# Designing a nanobody against a Pedobacter cryoconitis isomerase

A phenylalanine near the C-terminus of this Pedobacter cryoconitis isomerase offers an aromatic ring to a site built from strands, a helix and polar loops. All structures and binding effects here are computed, and none has been tested experimentally.

Target sequence: MQTIEESITQYGKAWSTKGLENIKMALKNCWTPVSTYVDTQNDMITGIDDLAAHINELHEQTPGNKLQQLSKVDHHHNSGRFSWEFTGPDGKKIPGMDFLEFNDQNQITSIVGFFGPFTDL

Starting nanobody: QVQLVESGGGLVQPGGSLRLSCVDSRSVVLRLAMNWYRQAPGKERELVAALLINGSEEYADSVKGRFTISRDNAKNTVYLQMRDLKPEDTAVYYCNLDTLESEGGAPWGQGTQVTVSS

Numbering is sequential along each chain, not an antibody scheme. That phenylalanine is target F115, which initially meets binder L30 in CDR1 and I53 in CDR2.

## Variant 1: R26N, L32I, L100I

R26N, L32I and L100I are predicted to be tolerated, with no gain. Binder residue 32 keeps target K92 and I94, and residue 26 only grazes Q61. In CDR3, residue 100 trades target T62 for G88 and I94. The starting design stays.

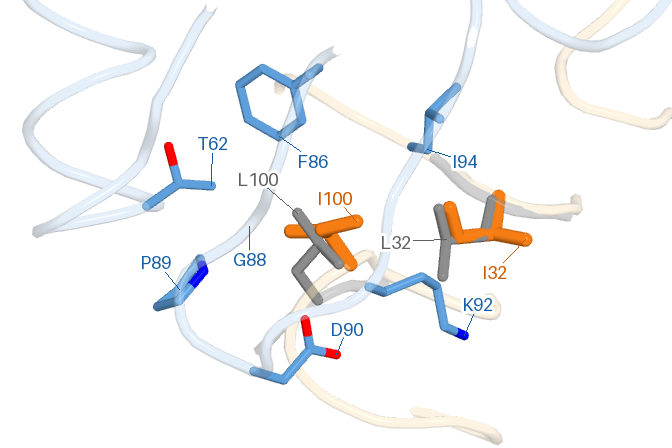
L100I and L32I, with old side chains gray, new ones orange, and target residues including F86, K92 and I94 blue. These views use one predicted model apiece and draw its polar contacts as dashes; the text counts only contacts that most of the models share.

## Variant 2: N54I

N54I is strongly disfavored by the calculation and dropped. The CDR2 asparagine rests against target G116 and hydrogen-bonds to the P117 backbone. An isoleucine side chain cannot make that bond, which may explain why no reliable placement emerges.

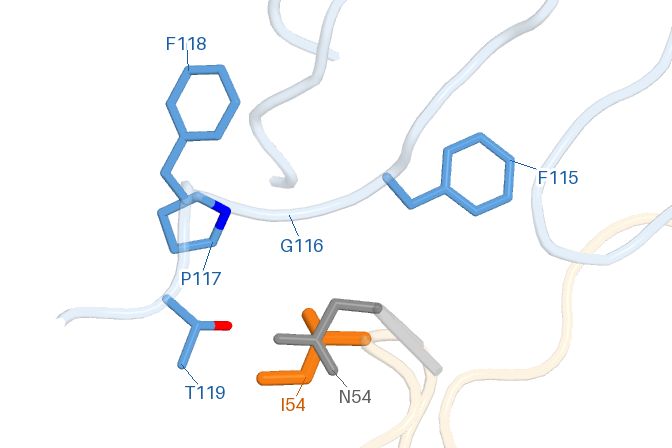
N54I beside target G116, P117 and T119.

## Variant 3: V29I, L30I

With V29I and L30I, the nanobody is predicted to bind more tightly, making this the best design so far. Binder residue 29, one carbon larger, keeps target E57, L58 and Q61 and adds H54. Residue 30 retains target F115 but exchanges F86 and I94 for L58. Elsewhere, binder R31 gains a hydrogen bond to the target Q41 backbone, while binder L100 loses T62. Fuller coverage of the helix plausibly helps, though neither edit can be credited alone.

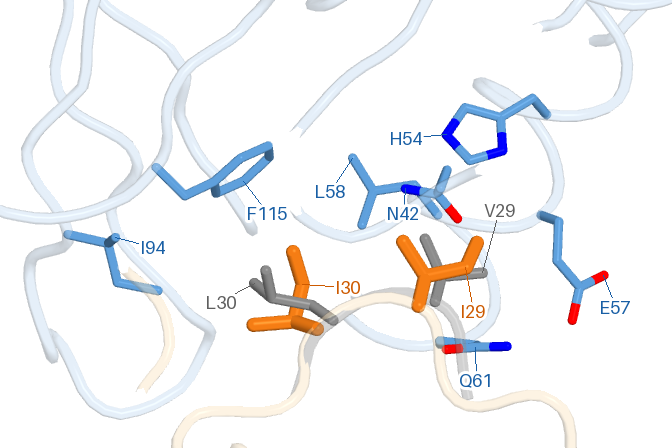
V29I and L30I with target H54, L58, Q61 and F115.

## Variant 4: R31T, N54R, L100I

R31T, N54R and L100I are predicted to be severely damaging and are discarded. Binder residue 54 exchanges target G116 and P117 for a hydrogen bond to T119. Residue 31 loses its bond to the target Q41 backbone, and residue 100 swaps K92 for G88 and I94. Losing the asparagine is a likely contributor, given variant 2.

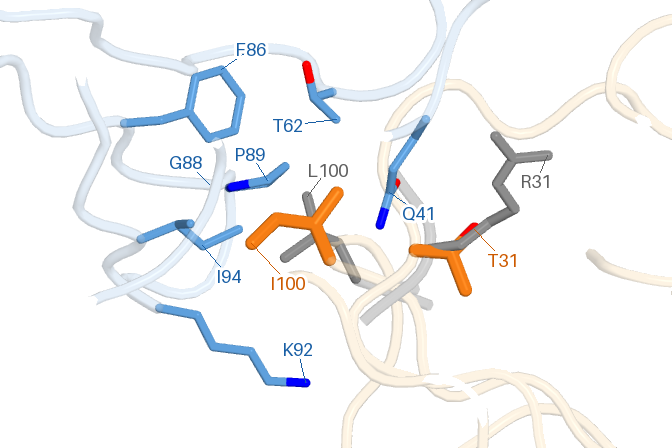
L100I and R31T with target Q41, F86 and I94.

## Variant 5: S27R, R31Q

S27R and R31Q leave predicted binding about the same and are not kept. Both positions retain their main-chain hydrogen bonds, to target Q61 and Q41 respectively, and such bonds need no particular side chain. Binder residue 31 loses its other bond to Q41, and binder I53 loses its own, at no evident net cost.

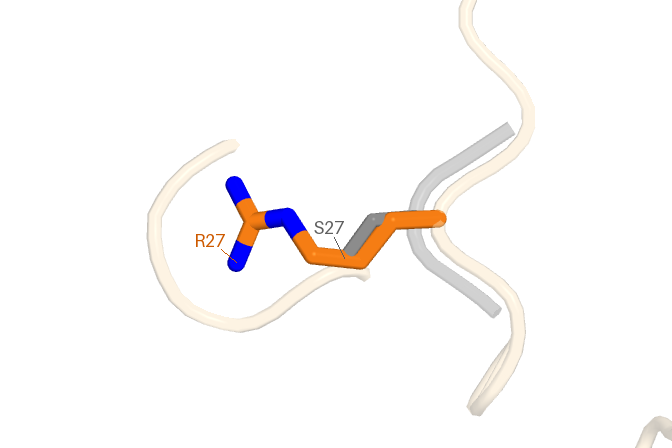
S27R, with no target residue near enough to draw.

## Variant 6: I29L, I53Y, L100N

The calculation heavily disfavors I29L, I53Y and L100N, so none is retained. The old side chains provide nonpolar contact with the target helix and with F86, I94 and F115 on the strands. Altered branching, a bulky ring or a polar amide could each disturb that fit, but the modeled arrangement is too uncertain to tell.

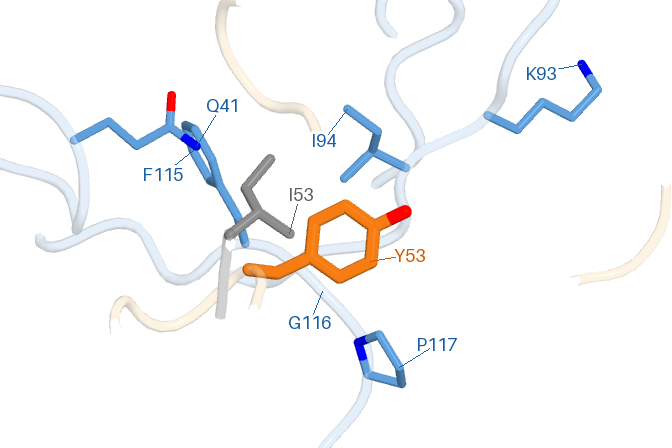
I53Y near target Q41, I94 and F115.

## Variant 7: I29F, I30D, L100I

I29F, I30D and L100I are predicted to destabilize the complex greatly and are rejected. No dependable geometry results. Binder I30 had touched target L58 and F115, where burying a carboxylate should be costly, although the larger residue 29 may also contribute.

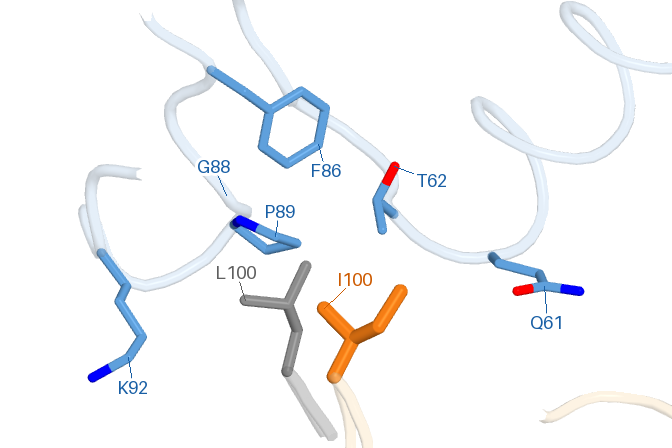
L100I laid onto the earlier design's pose, near target T62, F86 and K92.

## Variant 8: L100F, E103K, A106S

The combination of L100F, E103K and A106S is favored by the calculation and becomes the best design so far. Where the leucine reached target F86 and K92, the broader phenylalanine also covers T62, G88, P89, D90 and I94. E103K removes a negative charge near target D90, while binder residue 106 makes no lasting contact. Binder I29 also gains a backbone bond to target N42, and binder I30 reaches F86. Better packing and reduced repulsion are both reasonable explanations, and this variant cannot separate them.

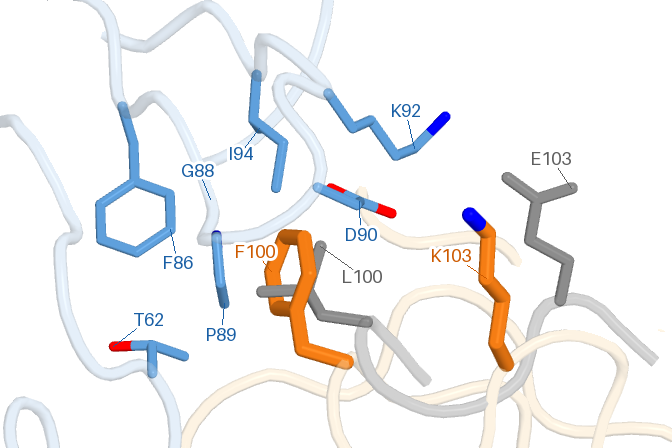
L100F and E103K with target F86, D90 and K92.

## Variant 9: R31K, D98E, E101R

With R31K, D98E and E101R, the nanobody is predicted to bind far more weakly, and the edits are dropped. The binder shifts position: residue 31 lets go of target Q41, and residue 101 moves from target Q61 to W15. Backbone bonds from binder I29 and I53 to the target's Q41–N42 loop disappear too. Binder residue 98 has no stable contact either way, and the trigger for the shift is unclear.

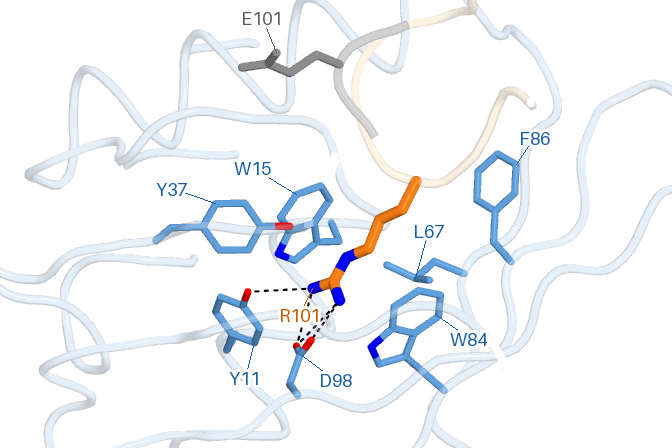
E101R, with the old binder laid onto the new pose, near target W15, Y37 and W84.

## Variant 10: R31S, I53T, E101D

R31S, I53T and E101D are predicted to be damaging and are not adopted. Binder residues 31 and 53 each lose a hydrogen bond to target Q41, and residue 101 leaves Q61. On the helix, binder V28 takes over target H54 and E57 from I29. A looser hold on Q41 may matter, but variant 5 tolerates similar losses, so that is an incomplete explanation.

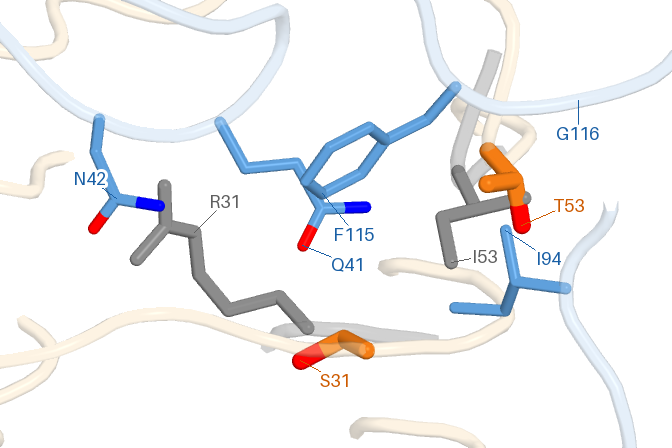
I53T and R31S with target Q41, I94 and F115.

## Variant 11: M34Q

M34Q is predicted to be advantageous and joins the best design so far. Neither side chain at this CDR1 position consistently touches the target, so contacts do not explain the gain. An effect on loop shape is possible.

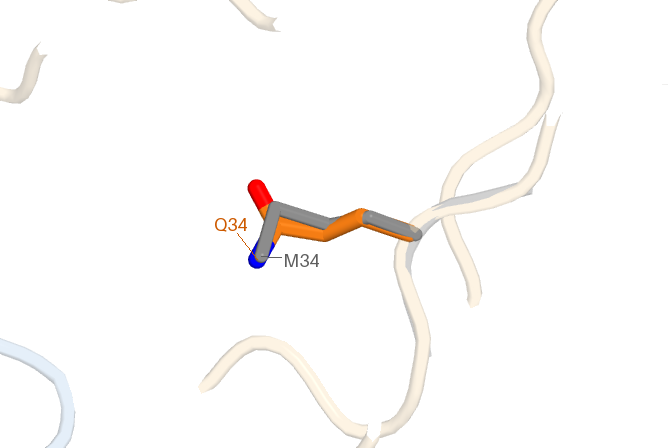
M34Q, with no target residue close enough to show.

## Variant 12: S56E

The calculation is indifferent to S56E, so serine stays. The longer glutamate in CDR2 turns a glancing touch of target T119 into closer contact, apparently without net benefit.

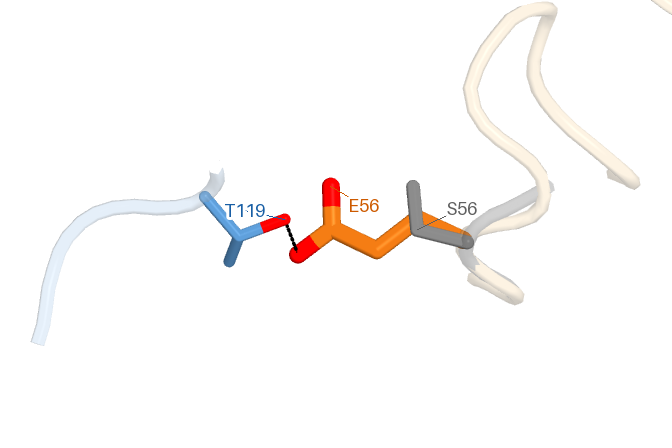
S56E beside target T119.

## Variant 13: I53V, F100S

I53V and F100S are predicted to weaken binding sharply and are discarded. The binder has no trustworthy placement. Valine merely trims the side chain facing target I94 and F115, whereas serine removes the ring covering F86 and the neighboring turn, making F100S the likelier cause.

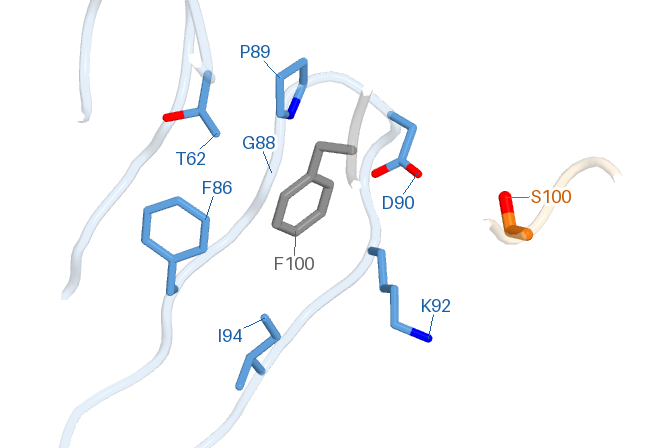
F100S laid onto the earlier design's pose, near target F86, P89 and I94.

## Variant 14: V28A, G55A, E101R

V28A, G55A and E101R are predicted to be neutral and are not carried forward. The alanines, like their predecessors, only brush target Q61 and T40, while binder R101 settles against Q61. This suggests E101R alone does not account for variant 9.

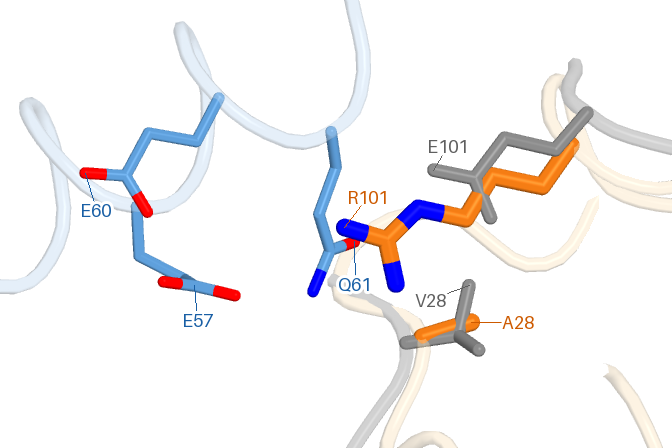
E101R and V28A with target E57, E60 and Q61.

## Variant 15: L52V, F100Y

Predicted binding hardly changes with L52V and F100Y, and neither is kept. Tyrosine preserves most of the ring's contacts and hydrogen-bonds to the target K92 backbone, while binder residue 52 loses a marginal touch of Q41. Either aromatic ring seems to suit this surface.

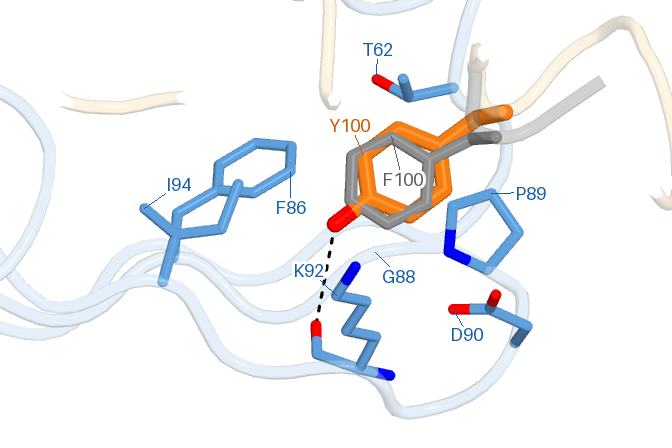
F100Y with target F86, D90 and K92.

## Variant 16: I53V, E101Q

I53V and E101Q are predicted to be tolerated but do not displace the best design so far. Valine keeps target I94, F115 and the main-chain bond to Q41, and binder residue 101 still skims Q61. This further implicates F100S in variant 13.

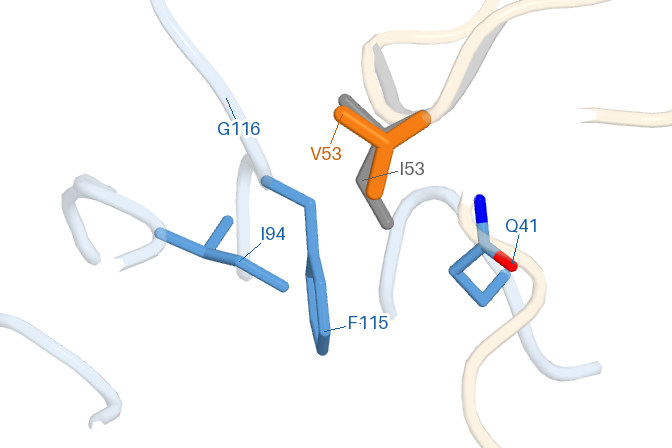
I53V with target Q41, I94 and F115.

## The final design and what the target wants

The overall best is variant 11, carrying V29I, L30I, M34Q, L100F, E103K and A106S. It is predicted to bind much more tightly than the start, with a confidently modeled interface.

Final sequence: QVQLVESGGGLVQPGGSLRLSCVDSRSVIIRLAQNWYRQAPGKERELVAALLINGSEEYADSVKGRFTISRDNAKNTVYLQMRDLKPEDTAVYYCNLDTFESKGGSPWGQGTQVTVSS

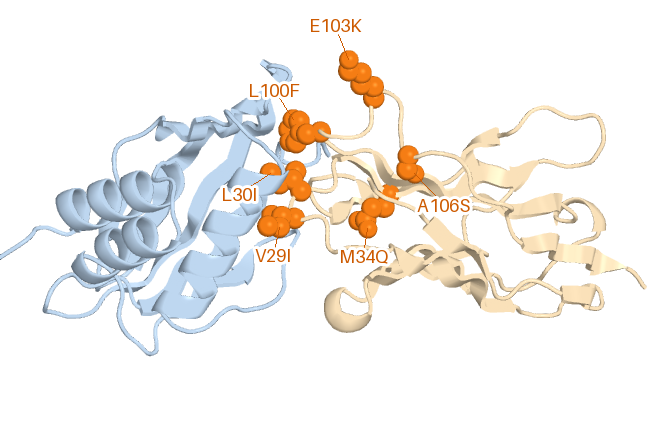
The final complex, with the target pale blue, the binder pale orange and side chains that differ from the start as orange spheres.

The predictions favor a nonpolar center. On the binder, that means isoleucines at 29 and 30 against the target's helix and strand phenylalanines, isoleucine or valine at 53 against I94 and F115, and phenylalanine or tyrosine at 100 over F86 and the adjacent turn.

Around that center, they favor hydrogen bonds to target loops: binder N54 to the P117 backbone, binder R31 to Q41 (glutamine is tolerated), and the unedited framework N73 to Q41 and D43. Binder Q34 is favored for reasons the contacts leave open, and binder K103 may help by avoiding repulsion from target D90.

The calculations argue against replacing binder N54 with isoleucine. With less certainty, because these edits come in combinations, they also discourage arginine at 54, aspartate at 30 and small polar residues at 100.